# A minibinder against barstar, substitution by substitution

The target was a barstar from Pseudomonadota, a member of the family that inhibits the ribonuclease barnase. The site combined loops bearing aromatic side chains with a neighbouring, largely acidic helical surface.

Target sequence: MRTIRIDGTKIKDPVSFFDEFARVFGFPAFFGRNMDAWIDCMTNLDEEFNAVCVQPGELVCVALDGAADFKAQCPEMFQAFVECASFVNWRRLEIGEPAILVVSFNV

Starting binder, 93 residues: NELASLSIEEAIELIEEAKEEAEEEYGEGFELVELTEEVKEEMAERVKSVLSNPENLKEKLRRVLGGIAGSSEDADKFVEVLADKIIEKMEEQ

The predicted pose of the binder on its target:
């Protein structure tokens, strides 16, 4: 399992949310900076073109530090993060691929 | 085969044409990333990566170009147009 940390104290709005994920996960230059685009990029973390070196079949743990601060500052984005991370796994299972995301936070 | 021979420049051209065609067909509601030089180059690299094994081209393009659009629906629309243009290009060769 690969653990990747996101500093939730840096997330104040949608712009900073997309900035931090794009920086940490190395999203492509064409990243559209919306939740549909985020779902696509996270769904594909096991693809060879990712800057993050995740092996086929490996789980990615998103360890969200400062999650209480993030949730308090930007509750809509925190809710979107939780829902869309779950949807990434659901979408993969629907096409016969294994789940890929684990989320870890304390709020 | 011919899919594997597509140059980066040819892939960029098809990407530009596919965006223009999708904008014409689907209108003002269609939203795709701005095609800066860096964006076009990275998209073209992703397109070329699936041409070495072109089985299920539309599905593969949708995966490697994940994140390009304002919605999942617009990404599907763009990929459909792009895949058709790639196939047409290969049939000309």
């Amino acid at each position: 399992m690969r653990t990747i940390r996101i500093d939730g104290t840096k997330i104040k709005d949608p712009v900073s949310f997309f900035d931090e994920f794009a920086r940490v996960f190395g999203f492509p230059a064409f990243f559209g900076r919306n939740m549909d685009a985020w779902i696509d990029c996270m769904t594909n973390l096991d693809e060879e073109f990712n800057a993050v070196c995740v092996q086929p079949g490996e789980l990615v743990c998103v360890a969200l530090d400062g999650a209480a601060d993030f949730k308090a500052q930007c509750p809509e984005m925190f809710q979107a993060f939780v829902e869309c991370a779950s949807f990434v796994n659901w979408r993969r299972l629907e096409i016969g691929e294994p789940a890929i995301l684990v989320v870890s936070f304390n709020v | 085969n011919e899919l594997a021979s597509l140059s980066i420049e040819e892939a960029i051209e098809l990407i530009e044409e596919a965006k223009e065609e999708a904008e014409e067909e689907y209108g003002e509601g269609f939203e795709l990333v701005e095609l800066t030089e860096e964006v076009k180059e990275e998209m073209a690299e992703r397109v070329k990566s699936v041409l070495s094994n072109p089985e299920n081209l539309k599905e593969k393009l949708r995966r490697v170009l994940g994140g390009i659009a304002g919605s999942s629906e617009d990404a599907d629309k763009f990929v459909e147009v792009l895949a058709d243009k790639i196939i047409e290009k290969m049939e000309e060769q």

The binder's second helix lay across target Ala29, Phe30 and Phe49. Its third helix ran from target Glu47 and Glu97 past target Asp40 to the same Phe30, and the turn into its fourth helix met target Asn34 and Asp36. All structures and binding effects described here were computed, not measured. Each mutant was built on the best design so far, the incumbent, and compared with it. Residues belong to the binder unless marked as the target's.

## The helices around target Phe30

The first mutant had alanine in place of both Ile68 and Ser72, and it was predicted to bind more strongly than the starting design. At the end of the third helix, Ala68 still rested against target Phe30, although Leu65 drew away from that ring. Ala72 kept the hydrogen bond to target Asp36, which came from the backbone and needed no serine hydroxyl. The gain could not be assigned to either substitution alone, and both were carried forward.

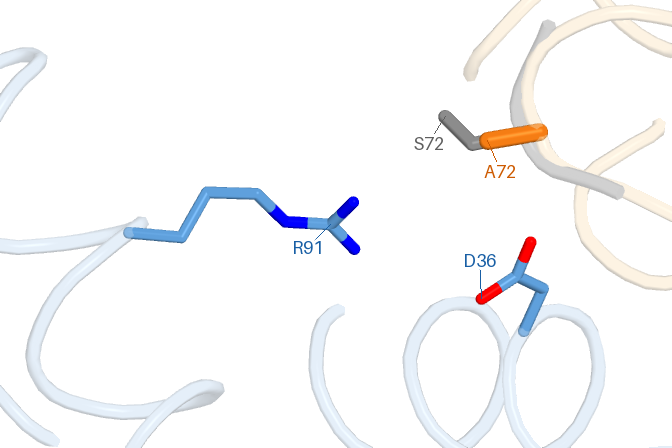
Alanine in place of Ser72 near target Asp36 and Arg91, with the old side chain gray, the new one orange and target residues blue. Here and below, any dashes link polar atoms that lie close in one sampled model; only those that persist from model to model count as bonds in the text.

Incorporating isoleucine in place of Met43 reduced the predicted affinity. Either side chain reached target Phe30 from the second helix, so the contacts did not explain the loss. Perhaps flexible methionine fitted around the ring better than the stiffer, beta-branched isoleucine. Met43 stayed.

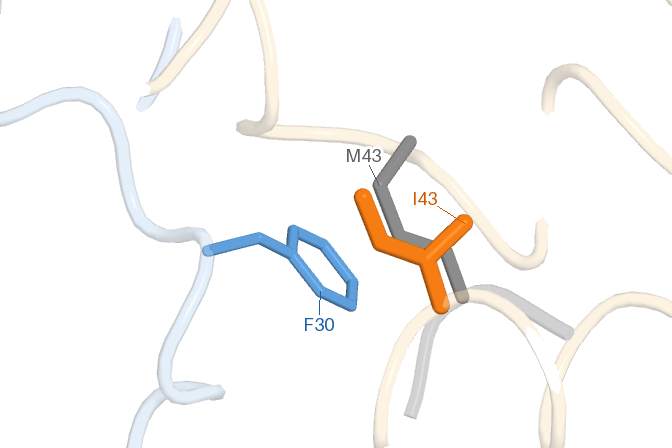
Isoleucine in place of Met43, beside target Phe30.

Asparagine in place of Leu65 had a strongly unfavorable computed effect. Both residues only grazed target Phe30 from the third helix, and new contacts elsewhere (Arg46 with target Pro28, Ser49 with target Phe49, Glu59 with target Ile95) did not compensate. I suspect that leucine supported the binder's own hydrophobic packing, a job poorly suited to a short polar amide.

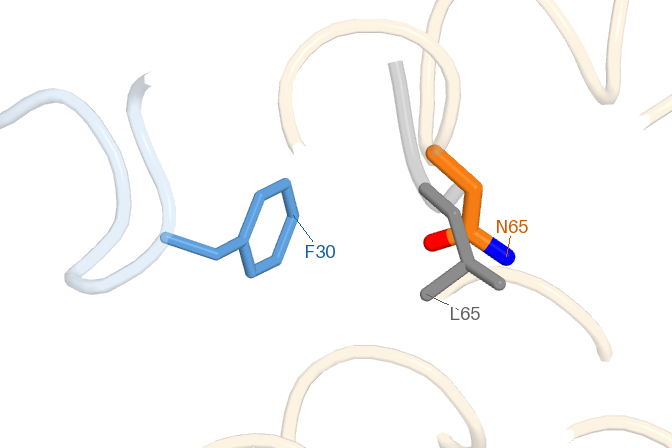
Asparagine in place of Leu65, beside target Phe30.

With phenylalanine in place of Arg46 and histidine in place of Arg63, the modelled association was far weaker than the incumbent's. Phe46 still lay against target Phe30 and Phe49. His63 kept the backbone hydrogen bond to target Asn44 but lost the salt bridges to target Glu47 and Glu97, as one would expect of a shorter, mostly neutral side chain. Gly67 also lost its hydrogen bond to target Asp40, while Leu65 regained target Phe30. The missing charge pairs were a plausible cause, though neither substitution was tested alone.

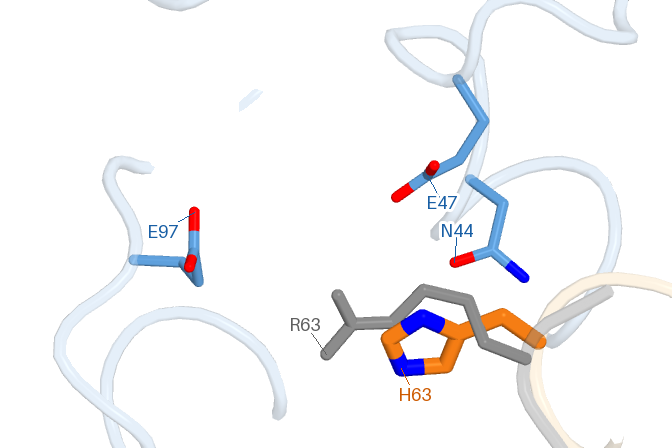
Histidine in place of Arg63, with target Asn44, Glu47 and Glu97.

## The end of the third helix and its surroundings

The mutant with threonine in place of Gly70 was predicted to bind far less strongly than the incumbent. Gly70, in the loop after the third helix, only brushed target Asn34, and threonine added an equally faint touch on target Asp36. These contacts offered no explanation. Glycine can adopt backbone angles that are costly for threonine, and the turn may have depended on them.

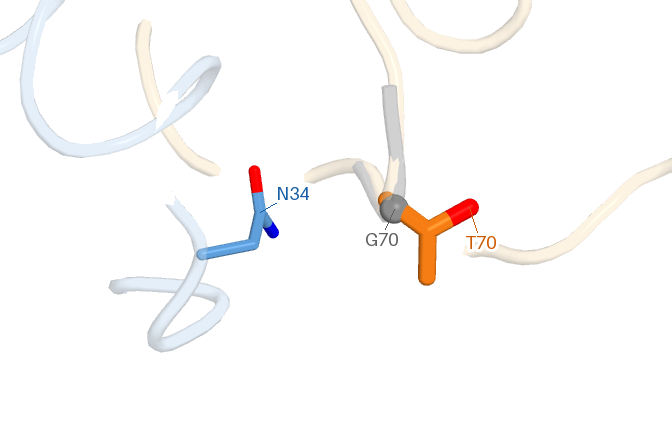
Threonine in place of Gly70, near target Asn34.

Introducing asparagine in place of Glu38 and isoleucine in place of Ala68 lowered the computed affinity. Glu38 had leaned on target Ala29 from the second helix, whereas the shorter asparagine hardly reached it. Ile68 touched target Phe30, as alanine had, and Leu65 returned to the ring. Either the thinner contact at 38 or the restored bulk at 68 could have been responsible.

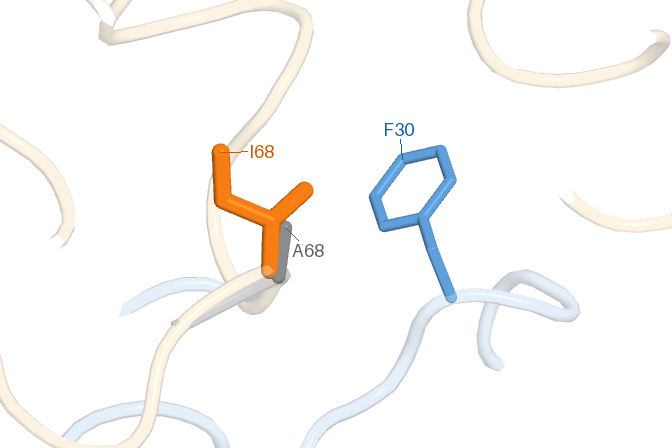
Isoleucine in place of Ala68, beside target Phe30.

Isoleucine in place of both Val33 and Arg46 was highly unfavorable for predicted binding. In the incumbent, the loop residue Val33 touched target Phe30, and Arg46 spanned target Phe30 and Phe49. The mutant could not be placed reliably on the target, so there were no new contacts to interpret and no way to divide the blame.

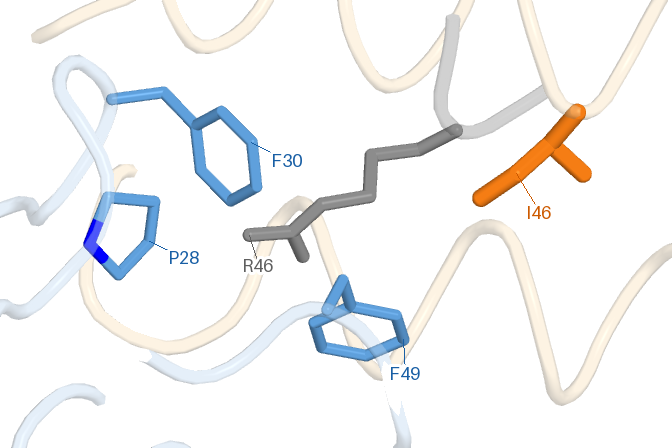
Isoleucine in place of Arg46, with the mutant laid onto the earlier design's pose beside target Pro28, Phe30 and Phe49.

With phenylalanine in place of Ala68, the interaction was expected to be far weaker than the incumbent's. Again no trustworthy pose emerged. The alanine methyl already reached target Phe30, so there was probably too little room for an aromatic ring, however attractive stacking one on another might look.

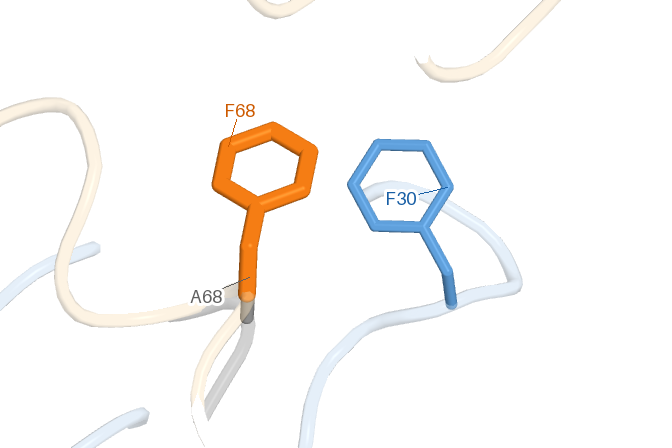
Phenylalanine in place of Ala68, with target Phe30.

The mutant carrying valine in place of Leu65 bound less strongly than the incumbent in the prediction. Like leucine, valine only skimmed target Phe30. Arg46 settled against target Pro28 and Arg63 against target Asn44, but the hydrogen bond from Gly67 to target Asp40 disappeared. The penalty was milder than for asparagine, consistent with a position that needed both hydrophobicity and leucine's shape.

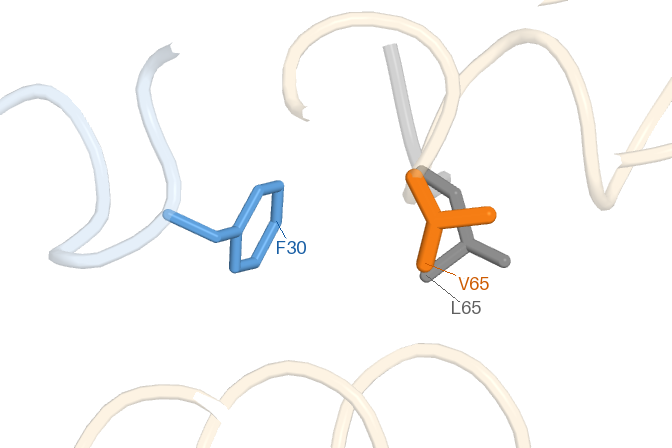
Valine in place of Leu65, beside target Phe30.

Incorporating alanine in place of Gly67 raised the predicted affinity. This third-helix residue kept its backbone-to-backbone hydrogen bond with target Gly32, gave up the one to target Asp40, and now nestled against target Ala37. Leu65 also regained target Phe30. The added methyl probably filled a small gap, and alanine may have steadied the helix as well. This mutant became the incumbent.

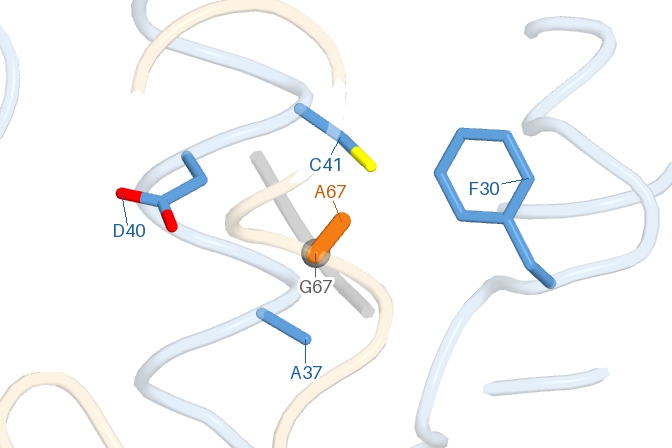
Alanine in place of Gly67, among target Phe30, Ala37, Asp40 and Cys41.

## Target Phe49 and the nearby glutamates

Alanine in place of Val64 had a favorable effect on computed binding. Both side chains met target Phe49 from the third helix, and Arg46 now reached target Pro28 too. Alanine suits a helix better than valine does, and its smaller size may have let the neighbouring residues settle. Ala64 was carried forward alongside Ala67, Ala68 and Ala72.

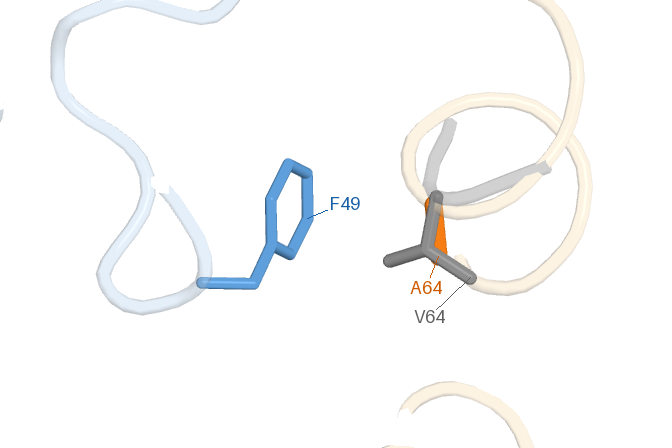
Alanine in place of Val64, beside target Phe49.

With tryptophan in place of Val33 and asparagine in place of Arg63, the modelled hold on the target was far weaker than the incumbent's. Trp33 kept target Phe30 and extended to target Gly32. Asn63 touched target Asn44 but lost the backbone hydrogen bond to it, along with the salt bridges to target Glu47 and Glu97. Both mutants that replaced Arg63 had thus lost these bridges and fared badly, which suggested a need for a long cationic side chain, although each carried another substitution.

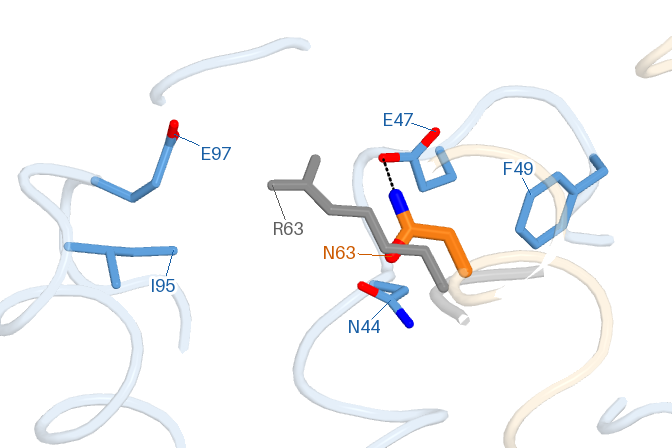
Asparagine in place of Arg63, with target Asn44, Glu47, Phe49, Ile95 and Glu97.

The mutant with valine in place of both Ala64 and Ala68 was predicted to bind much less strongly than the incumbent. Val64 still met target Phe49, and Val68 target Phe30. Ala67 gained contact with target Phe30, while Glu42 no longer rested on target Ala29. Valine at 64 had already compared poorly with alanine, and another branched side chain a turn away may have further disturbed the seating of the helix.

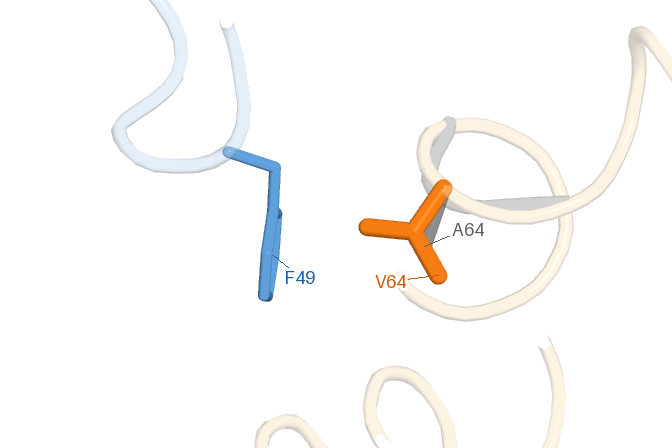
Valine in place of Ala64, beside target Phe49.

## Around target Asp40

Putting lysine in place of Arg62 reduced the expected affinity. From the third helix, arginine had formed a salt bridge with target Asp40 despite the like charge of target Arg91 nearby. Lysine made only glancing contact with the aspartate. Positive charge alone was apparently insufficient, and the reach and hydrogen-bonding geometry of the guanidinium group probably mattered.

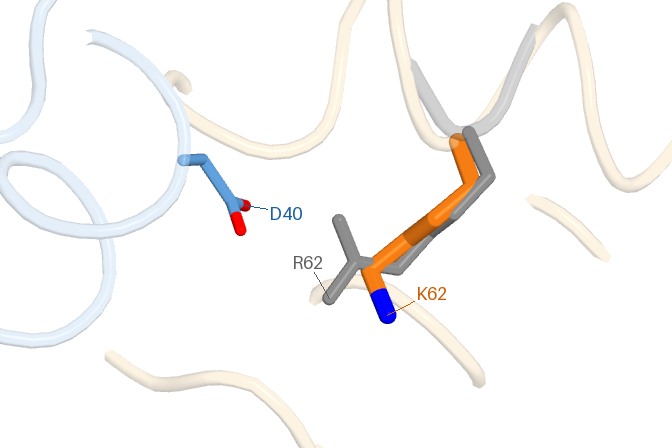
Lysine in place of Arg62, near target Asp40.

Tryptophan in place of Arg46, together with aspartate in place of Ala67, was computed to be very unfavorable for binding. No dependable pose was found. Arg46 had lain along target Pro28, Phe30 and Phe49 and hydrogen-bonded to the backbone of the last, an arrangement that a rigid indole might not reproduce. Asp67 would presumably have pushed a carboxylate into the tight space by target Ala37, near the like charge of target Asp40. Either could have sufficed.

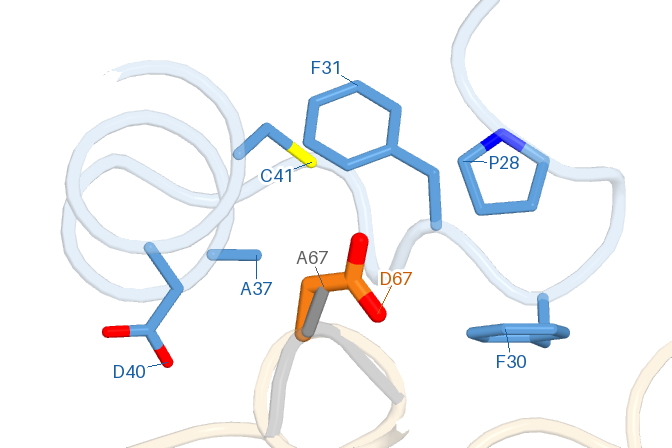
Aspartate in place of Ala67, with target Pro28, Phe30, Phe31, Ala37, Asp40 and Cys41.

With arginine in place of Glu38 and lysine in place of Ala69, the predicted interaction was much weaker than the incumbent's. Arg38 retained the contact with target Ala29. In the loop, Lys69 kept the backbone hydrogen bond to target Asn34, stretched across target Asp36 and Ala37, and formed a salt bridge with target Asp40. However, Arg62 lost its own bridge to that aspartate, Ala72 lost its hydrogen bond to target Asp36, and Ala67 traded target Ala37 for target Phe30. The new charge pair seemed to come at the expense of established contacts, though Arg38 may also have contributed.

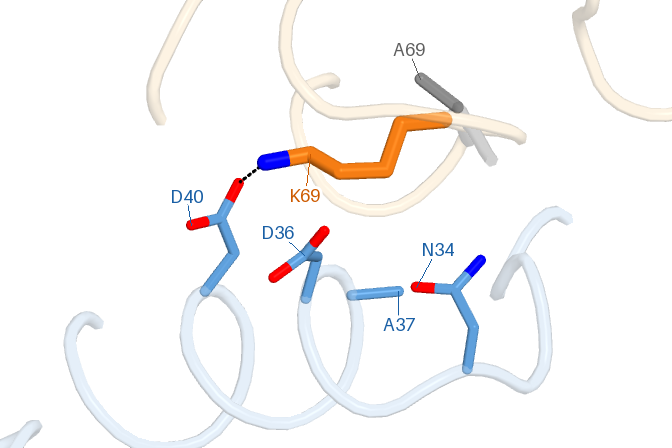
Lysine in place of Ala69, with target Asn34, Asp36, Ala37 and Asp40.

The mutant with lysine in place of Glu55 and glycine in place of Ala67 was modelled as binding far less strongly than the incumbent. Loop position 55 had no consistent contact with the target before or after. Gly67 kept the backbone bond with target Gly32 but lost target Ala37. Glu42 slipped off target Ala29, Leu65 left target Phe30, and Arg63 lost its bridge to target Glu47. A new salt bridge from Glu59 to target Arg91 did not make up for this, nor did contacts of Ser49 with target Phe49 and Arg62 with target Asp40. The result fitted the earlier preference for alanine at 67, but the charge reversal may have acted indirectly.

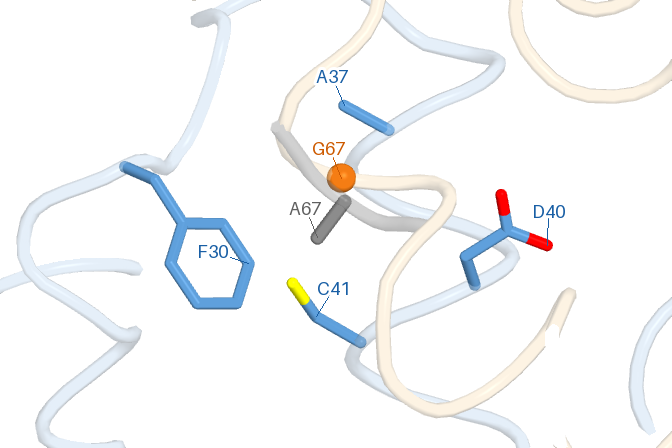
Glycine in place of Ala67, among target Phe30, Ala37, Asp40 and Cys41.

Incorporating serine in place of Val39 and tyrosine in place of Gly66 sharply reduced the predicted affinity. Ser39, in the second helix, still touched target Ala29 and Phe30, but offered them less hydrophobic surface. Tyr66, in the third, pressed against target Asp40, which glycine had scarcely reached. Arg62 lost its salt bridge to that residue, and Arg63 its backbone hydrogen bond to target Asn44. Crowding by the tyrosine was a reasonable explanation, though it could not be separated from the effect of serine.

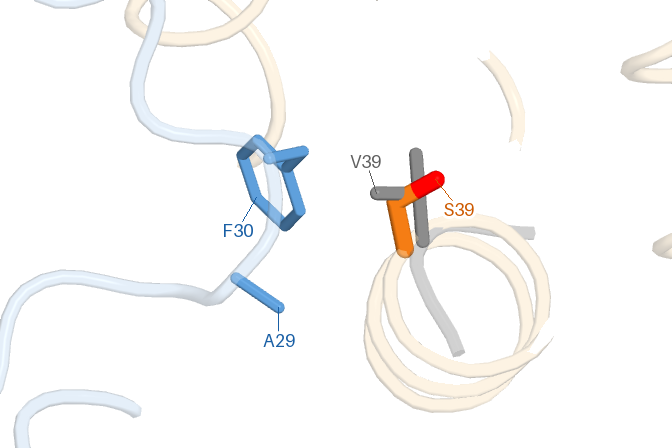
Serine in place of Val39, beside target Ala29 and Phe30.

## The interface as a whole

The best design had alanine in place of Val64, Gly67, Ile68 and Ser72. It was predicted to bind far better than the starting design, and its interface was modelled with confidence.

Final sequence: NELASLSIEEAIELIEEAKEEAEEEYGEGFELVELTEEVKEEMAERVKSVLSNPENLKEKLRRALGAAAGSAEDADKFVEVLADKIIEKMEEQ

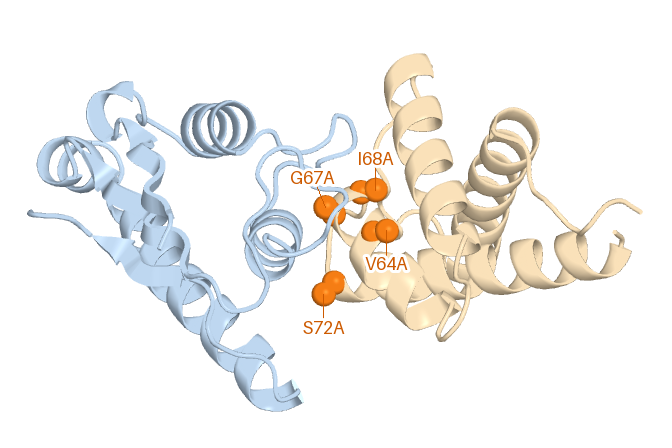
The whole final complex, with the target pale blue, the binder pale orange and the side chains that differ from the start as orange spheres.

The predictions favored a hydrophobic cradle for target Phe30, formed by Val33, Val39, Met43, Leu65 and Ala68, with methionine preferred to isoleucine at 43 and leucine to valine or asparagine at 65. Long polar side chains completed it: Glu38 and Glu42 lay against target Ala29, and Arg46 spanned target Pro28, Phe30 and Phe49. On the acidic surface they favored arginine, at 62 for target Asp40 and, on less direct evidence, at 63 for target Glu47 and Glu97.

Where the third helix approached the target, they favored alanine at 64 and 67, and probably at 68. Glycine was preferred to threonine at 70, within the stretch whose backbone bonded to target Gly32, Asn34 and Asp36. They disfavored an aromatic ring at 68 and, in mutants with paired substitutions, bulk at 66, a negative charge at 67 and a lysine at 69 that could compete for target Asp40. Overall, the predictions favored small side chains at the closest approach, with hydrophobic residues around the target's exposed ring and arginines reaching out to its carboxylates.